We began with a nanobody of 120 residues set against GTP cyclohydrolase 1 from Actinomycetes. Nothing here was made or tested in a laboratory: structures and outcomes alike were computed.

Target sequence: MTTLEIRPRDTVSPIPDTVAAEAAARDFLAALGVDADTPGTLETPGRMARAWAEMLTPREFEMTTFPNDEGYDELVVVGDIPVQSLCEHHMLPFTGAAHVGYLPGDRILGLSKFARVVEMFARRPQVQERLTRQVADWLDEHLAPRGVGVVIEAGHSCMSLRGARATGALTRTTALSGELRSDAALRAEFLSSVGGAR

Starting nanobody: QVQLQESGGGLVQAGGSLRLSCAASGSTYSINAMGWYRQAPGKEREFVAGIIDLGARTYADSVKGRFTISRDNDTVYLQMNSLKPEDTAVYYCAAGLTYLLLKPSNYDYWGQGTQVTVSS

Predicted complex (target, then binder):
Amino acid sequence: MTTLEIRPRDTVSPIPDTVAAEAAARDFLAALGVDADTPGTLETPGRMARAWAEMLTPREFEMTTFPNDEGYDELVVVGDIPVQSLCEHHMLPFTGAAHVGYLPGDRILGLSKFARVVEMFARRPQVQERLTRQVADWLDEHLAPRGVGVVIEAGHSCMSLRGARATGALTRTTALSGELRSDAALRAEFLSSVGGAR
Amino acid sequence: QVQLQESGGGLVQAGGSLRLSCAASGSTYSINAMGWYRQAPGKEREFVAGIIDLGARTYADSVKGRFTISRDNDTVYLQMNSLKPEDTAVYYCAAGLTYLLLKPSNYDYWGQGTQVTVSS
């Protein structure tokens, strides 16, 4: 949903400052009573800063599409795309897989670009439902396909670590557009093709 | 309110280069998408290139390999190389609050345009 992407202007730099992040991580650990001065923890603040910066830094890429000169019109599915993101409520990870399908129209997308689109939206604070919709909306816009489907199945650390009822559970979110939403047979074909990816 | 200021247009011989820039100011919301459109006389406004703050870029087929879009915060650039007479148009900067790039309706703010003229 496009209005969910509108946000107030940031008052801090959007570019990660890993030197400042390392210092903050050291203070954070100290405040929580974790001794970061042992042989096993000396590098922990720096490792935290770099790991979190990676999860919050999308990589640049070119969204290259090609004319569908051959007229391919069957369902294309790219499955088991890694999802690694941060729940915006707790900044704890959720990880799993995305499965993307589309019915080609006038444009086709290189297969390697599906993972880049998922990663682009995943490398920021997220809500799984929003991530799913953002990937679908992006592909729908840039491919102008007959239909798009996105399924994300992910486990949330905040649910398992904080004693919520979802220990071991995967959260499944789905976004469909065009014929993959409106045609029951095509929708079933797509959803069945991703049901074996666990 | 949000203002977009283009610069860098002008007259250039075919095969030459120009660099357009556009700075957005005054937005209280994050500008997620920035792009360039162009309109030649008697034609509809067409997409040239777009970039989102997450780093994805896209180009119209007619400019791939010749034009490069880049962005620094709320300033977008268009490096135009190997210019052809067909590139002659008014070039408009656009900024949007969503991540969608290809349709004019995706953009909330527009510049007044800068003329690019490519002579043979």

Numbering ran sequentially along each chain, with no antibody scheme. The nanobody's CDR1 lay along the target's N-terminal loop, from I6 to R9. CDR2 formed backbone hydrogen bonds with the target's F61 and M63 and reached its M120, F121 and W138. CDR3 rested against the target's F121, R124, W138, E141 and H142. A script chose the swaps, always in the nanobody, and each design was compared with the current lead, initially this starting sequence.

## Design 1: G55H+A56W

Both swaps fell in CDR2. G55 shared a backbone hydrogen bond with the target's F61, and A56 nestled among its F61, M120 and W138. With G55H+A56W, the nanobody was predicted to grip more loosely than the current lead. H55 bonded to the target's E60 instead of F61, and W56 reached further, to R116 and V117, while the nanobody's L54 left M120 and F121. The added bulk probably crowded the loop, though neither swap could be blamed alone.

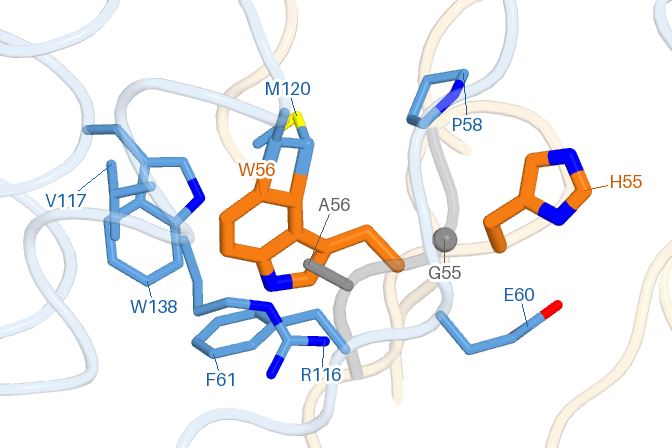
G55H+A56W beside the target's E60, F61, M120 and W138, with old side chains gray, new ones orange and target residues blue. Throughout, dashed lines are the polar contacts of just the one model drawn; the text goes by what most predictions agree on, which may be fewer bonds.

## Design 2: S30E

S30, in CDR1, lay against the target's R7 and hydrogen-bonded to the backbone of R7 and P8. With S30E, the modelled association seemed to hold. The glutamate only grazed the target's R9, which traded its bonds to the nanobody's S27 and T28 for bonds to I31 and D53. Gains apparently offset losses, and the swap was not kept.

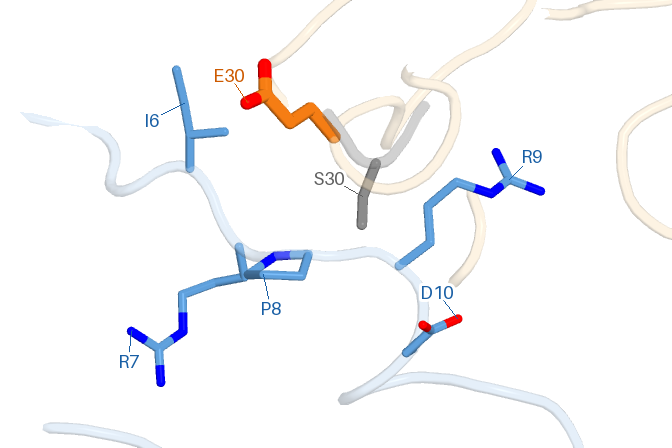
S30E beside the target's R7, P8 and R9.

## Design 3: Y29E+Y99K

Y29, in CDR1, leaned on the target's I6 and R7. Y99, in CDR3, covered the target's F121 and R124 and hydrogen-bonded to that arginine. With Y29E+Y99K adopted, the target was predicted to be held far more weakly. The pose moved, and E29 managed only a backbone bond to the target's R9. K99 still touched F121 but put a positive charge beside R124. Repulsion and lost aromatic surface were both plausible causes.

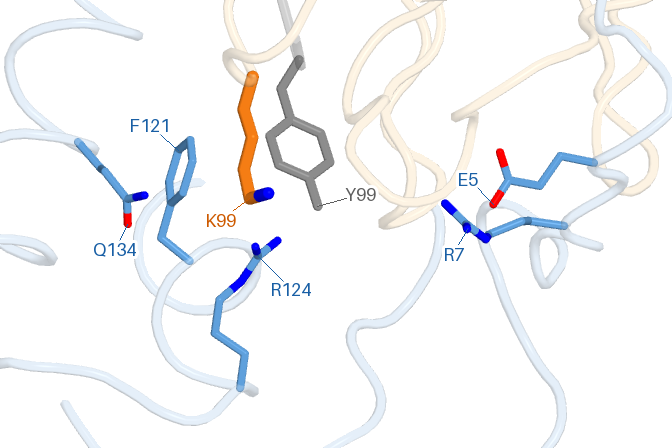
Y99K beside the target's F121 and R124.

## Design 4: T58I

T58, in CDR2, only brushed the target's M63 and H142. Placed in the current lead, T58I shifted predicted binding favorably. Isoleucine settled against the target's M63, W138 and H142, and the nanobody's L101 gained a backbone hydrogen bond to H142. A somewhat larger, nonpolar side chain seemed to fill a hydrophobic patch that threonine had left underused. This became the current lead.

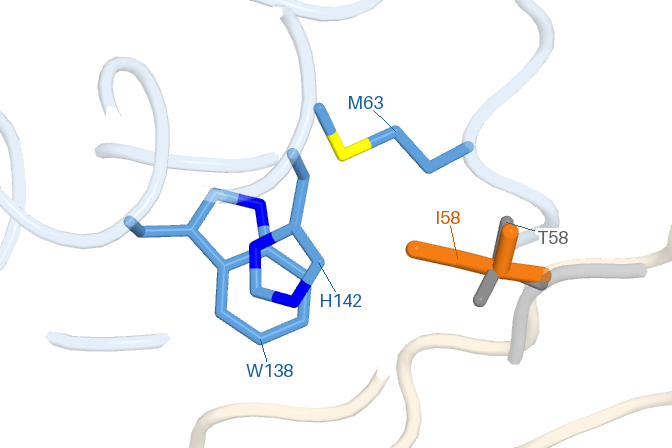
T58I among the target's M63, W138 and H142.

## Design 5: I58W

Next came I58W, replacing the isoleucine that now rested on the target's M63, W138 and H142. In predicted binding, it underperformed the current lead. Tryptophan touched the same residues, while the nanobody's K64 lost its hydrogen bond to the backbone of the target's T65. The patch probably suited a medium side chain better than a broad, rigid ring, so isoleucine stayed.

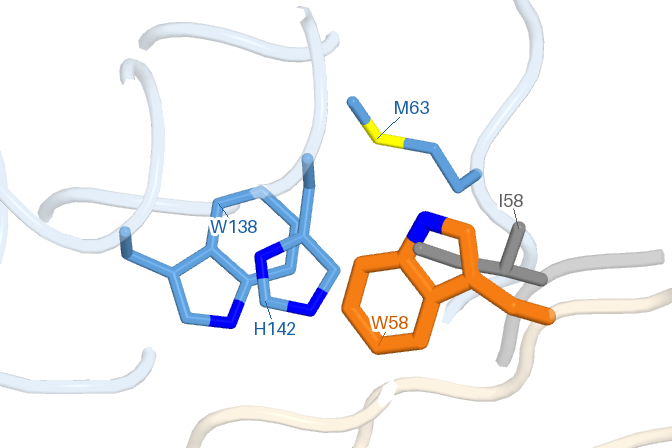
I58W among the target's M63, W138 and H142.

## Design 6: A56F

A56F changed the CDR2 alanine tucked among the target's F61, M120 and W138. Predicted affinity afterward was greatly reduced. Phenylalanine added a contact with the target's M63, but the nanobody's L54 came away from P58, M120 and F121. As with the earlier tryptophan, a large ring here seemed to pry the neighboring part of the loop out of place.

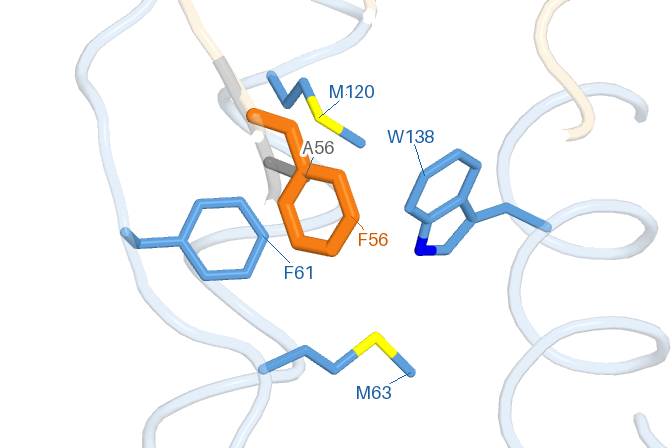
A56F among the target's F61, M63, M120 and W138.

## Design 7: L101Y

L101, in CDR3, met the target through a backbone hydrogen bond to H142. Once L101Y was made, the nanobody was expected to grip far more loosely than the current lead. It could no longer be placed reliably on the target. Tyrosine could in principle have made the same backbone bond, so the contacts did not explain the loss.

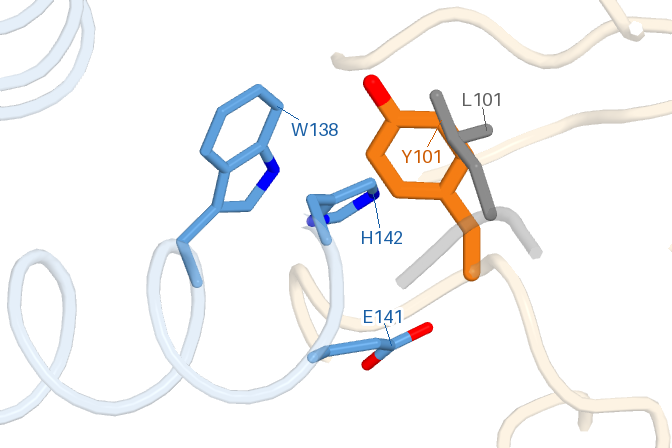
L101Y near the target's W138, E141 and H142.

## Design 8: R57K+L100P

R57, in CDR2, formed a salt bridge with the target's E60 and backbone bonds with its F61 and M63. L100, in CDR3, lay against the target's E141. With R57K+L100P, the modelled association seemed to deteriorate sharply, and no dependable arrangement emerged. Lysine preserved the charge, whereas proline removed a backbone hydrogen-bond donor and restricted the loop. That made proline the likelier suspect, but this design could not separate them.

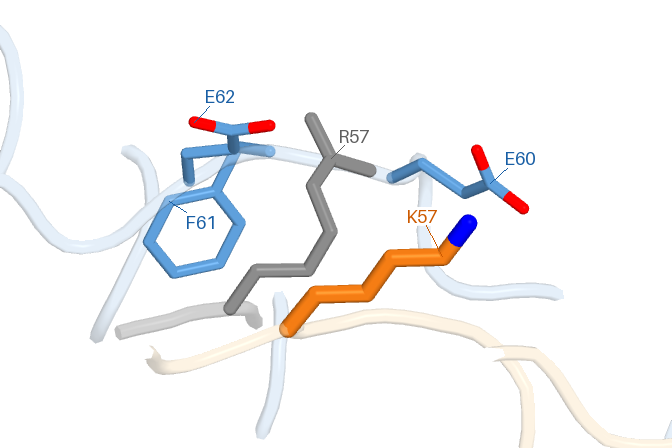
R57K beside the target's E60, F61 and E62.

## Design 9: S30V+K103Q

S30, in CDR1, had a backbone bond with the target's R7, and K103, in CDR3, formed a salt bridge with its E141. With S30V+K103Q adopted, the target was predicted to be held about equally tightly. V30 kept the bond and added side-chain contact with the target's R7 and V12, while Q103 reached E141 only through its backbone. Either both changes were minor or they cancelled, and neither was kept.

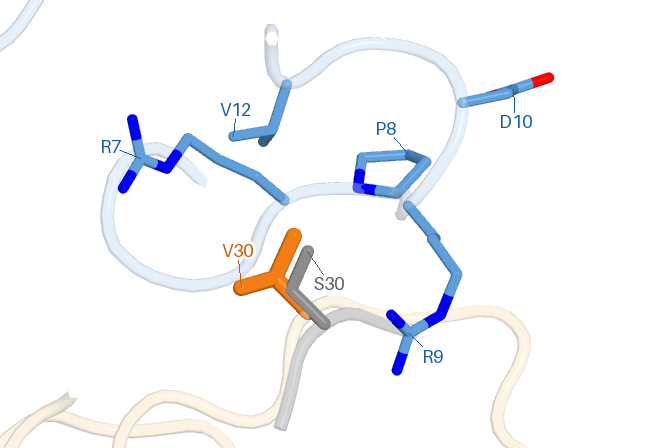
S30V beside the target's R7 and V12.

## Design 10: I52V+A56D

In CDR2, I52 touched the target's M120 and W138, and A56 touched those residues along with F61. Placed in the current lead, I52V+A56D shifted predicted binding very unfavorably, leaving the complex poorly defined. Valine would have shortened a hydrophobic contact, and aspartate would have pushed a charge into nonpolar surroundings. The buried charge seemed the greater liability, though it was not tried alone.

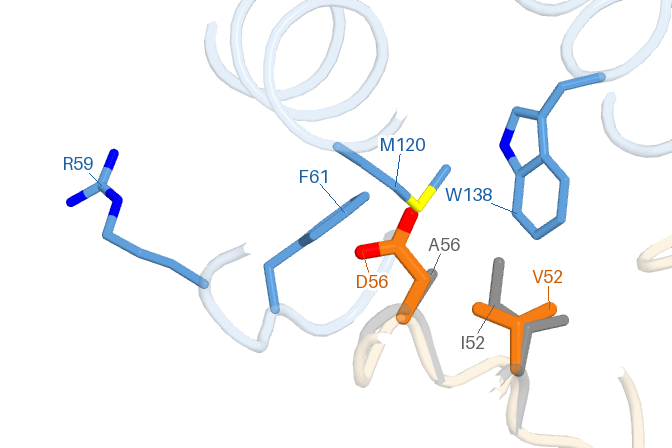
I52V+A56D laid onto the earlier design's pose, near the target's F61, M120 and W138.

## Design 11: L100P

L100P now came by itself, replacing the CDR3 leucine beside the target's E141. In predicted binding it fell far short of the current lead, with no trustworthy placement. Proline probably disrupted the backbone shape that presented CDR3 to the target's helix. It was enough to account for design 8, which left the effect of R57K unknown.

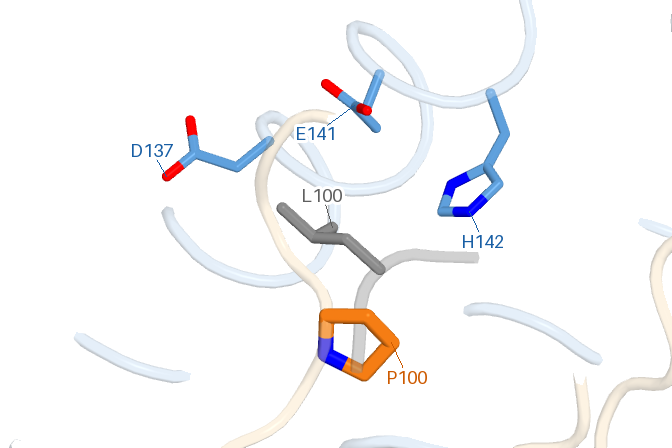
L100P near the target's D137, E141 and H142.

## Design 12: Y29Q+L54D

Y29, in CDR1, lay along the target's I6 and R7, while L54, in CDR2, rested on its P58, M120 and F121. Computed affinity after Y29Q+L54D dropped steeply, and the nanobody's position became uncertain. Both swaps exchanged a largely hydrophobic side chain for a polar one. Aspartate in particular would have been costly to strip of water against such nonpolar partners, but either swap could have been responsible.

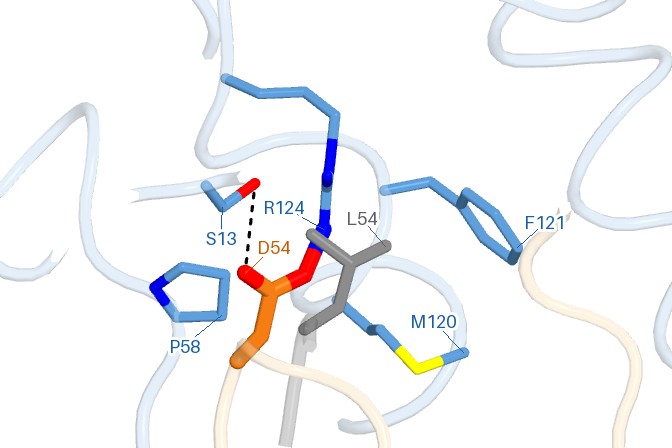
L54D near the target's P58, M120 and F121.

## Design 13: I52N+L101E

I52, in CDR2, sat against the target's M120 and W138, and L101, in CDR3, bonded through its backbone to H142. Once I52N+L101E was made, the predicted grip was far looser than the current lead's, and no convincing complex formed in the model. Asparagine likely suited its hydrophobic partners poorly, and glutamate would have brought negative charge toward the target's acidic D137, D140 and E141. Their separate effects remained unresolved.

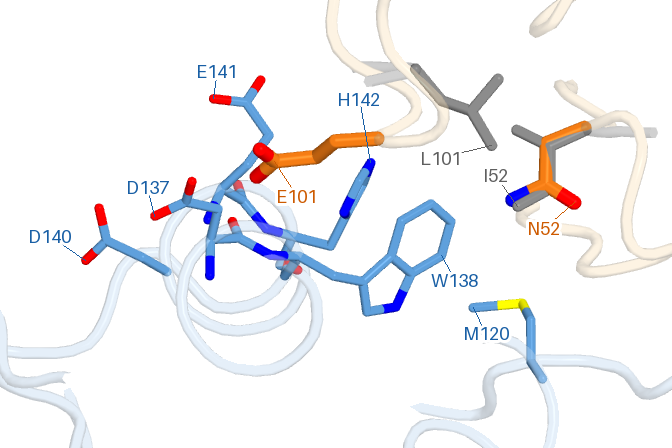
I52N+L101E laid onto the earlier design's pose, near the target's M120, W138, E141 and H142.

## Design 14: D53I+N106H

D53, in CDR2, had no lasting target contact in the current lead, and N106, in CDR3, hydrogen-bonded to the target's E141. With D53I+N106H, the modelled association seemed to improve. The pose shifted: I53 met the target's V12 and S13 and made a backbone bond to R124, while H106 kept the bond to E141 and also leaned against it. The nanobody's L54 left M120 and F121, so that loss was not always decisive. Trading an idle charge for hydrophobic contact plausibly helped, but the credit belonged to the pair, and both entered the current lead.

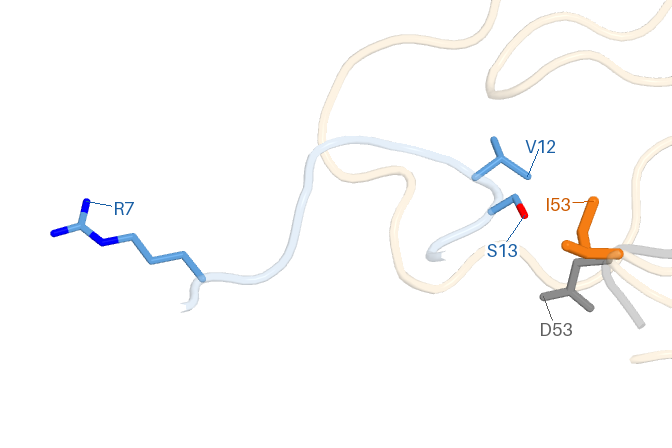
D53I beside the target's R7, V12 and S13.

## Design 15: L101N

L101N replaced the CDR3 leucine whose backbone still bonded to the target's H142. With it adopted, the target was expected to be held much more weakly, and the binding arrangement could not be settled. Both an aromatic and a small polar replacement had now fared badly alone. Leucine may have supported the fold of CDR3 itself, something its target contacts could not show.

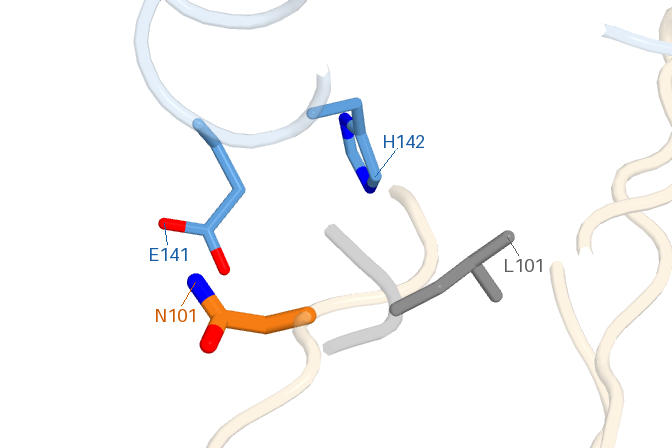
L101N laid onto the earlier design's pose, near the target's E141 and H142.

## Design 16: L54Y+Y59D

In CDR2, L54 touched the target's P58, and Y59 lay against its E62. Placed in the current lead, L54Y+Y59D shifted computed binding unfavorably. Y54 stayed against P58 and added a hydrogen bond to the backbone of the target's P14. D59, however, set a negative charge beside E62, and the nanobody's H106 lost its bond to E141. Repulsion was the likelier cause, though the tyrosine was not judged separately.

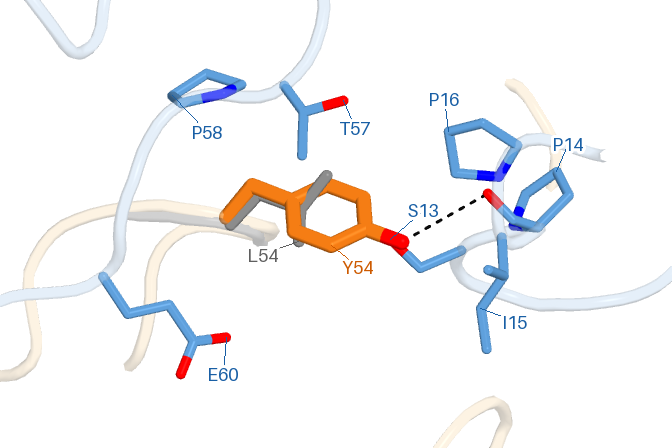
L54Y beside the target's P14 and P58.

## Design 17: L101E+L102F

These CDR3 neighbors both met the target's H142, L101 through a backbone bond and L102 by resting against it. In predicted binding, L101E+L102F stood far below the current lead and yielded no credible placement. Every design lacking L101 had behaved this way, so its replacement was the main suspect, and little could be concluded about phenylalanine.

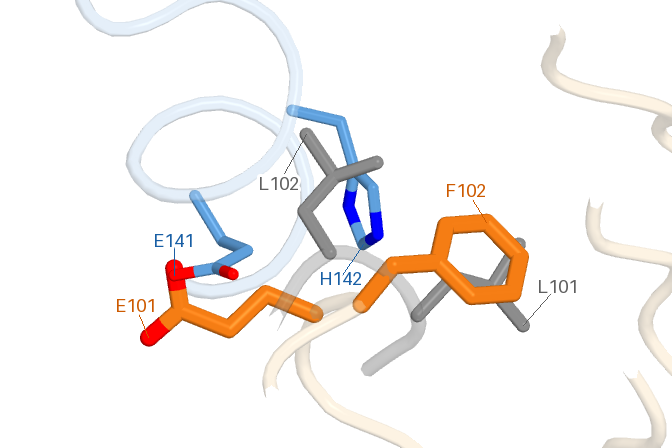
L101E+L102F laid onto the earlier design's pose, near the target's E141 and H142.

## Design 18: L100Y

L100Y changed the CDR3 leucine that by now touched the target's W138, E141 and H142. Predicted affinity after the swap improved. Tyrosine met the same residues, and the nanobody's K103 regained its salt bridge with E141. The broad ring probably covered this helical face more fully, without the backbone restriction of proline. The swap was kept.

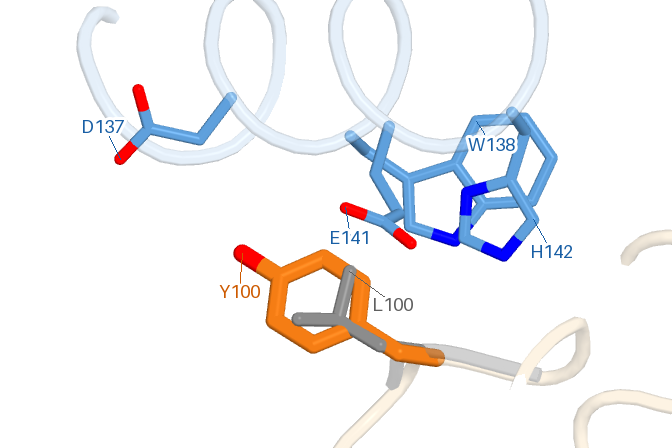
L100Y against the target's W138, E141 and H142.

## The final design and the target's preferences

The best design overall carried D53I+T58I+L100Y+N106H. It was predicted to bind far better than the start, with a confidently modelled interface.

Final nanobody: QVQLQESGGGLVQAGGSLRLSCAASGSTYSINAMGWYRQAPGKEREFVAGIIILGARIYADSVKGRFTISRDNDTVYLQMNSLKPEDTAVYYCAAGLTYYLLKPSHYDYWGQGTQVTVSS

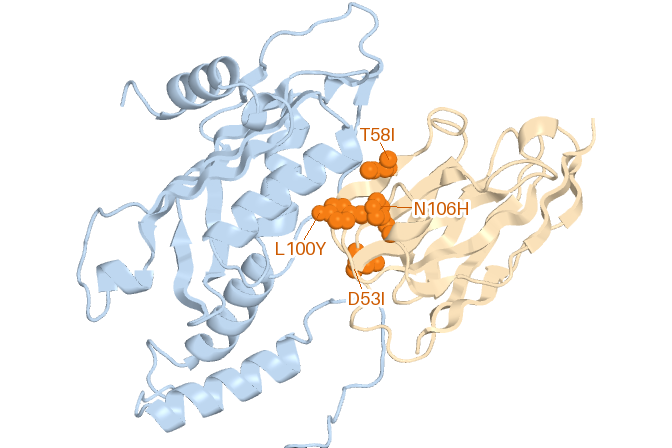
The whole final complex, with the target pale blue, the nanobody pale orange and side chains that differ from the start as orange spheres.

So what did this target want? The predictions favored a CDR2 that bonded through the backbone of G55 and R57 to the target's F61 and M63, with carefully sized hydrophobic side chains around it. That meant a small alanine at 56, a medium isoleucine at 58 against the target's M63, W138 and H142, and nonpolar residues at 52 and 54.

In CDR3, they favored tyrosine at 99 over the target's F121 and R124, tyrosine at 100 over its W138, E141 and H142, and above all leucine at 101. Isoleucine at 53 and histidine at 106 were favored as a pair, while positions 30 and 103 appeared more forgiving.

They argued against large rings at 56 or 58 and proline at 100. Less certainly, since these came in paired swaps, they also argued against polar groups on the hydrophobic patch and like charges facing the target's E62 or R124.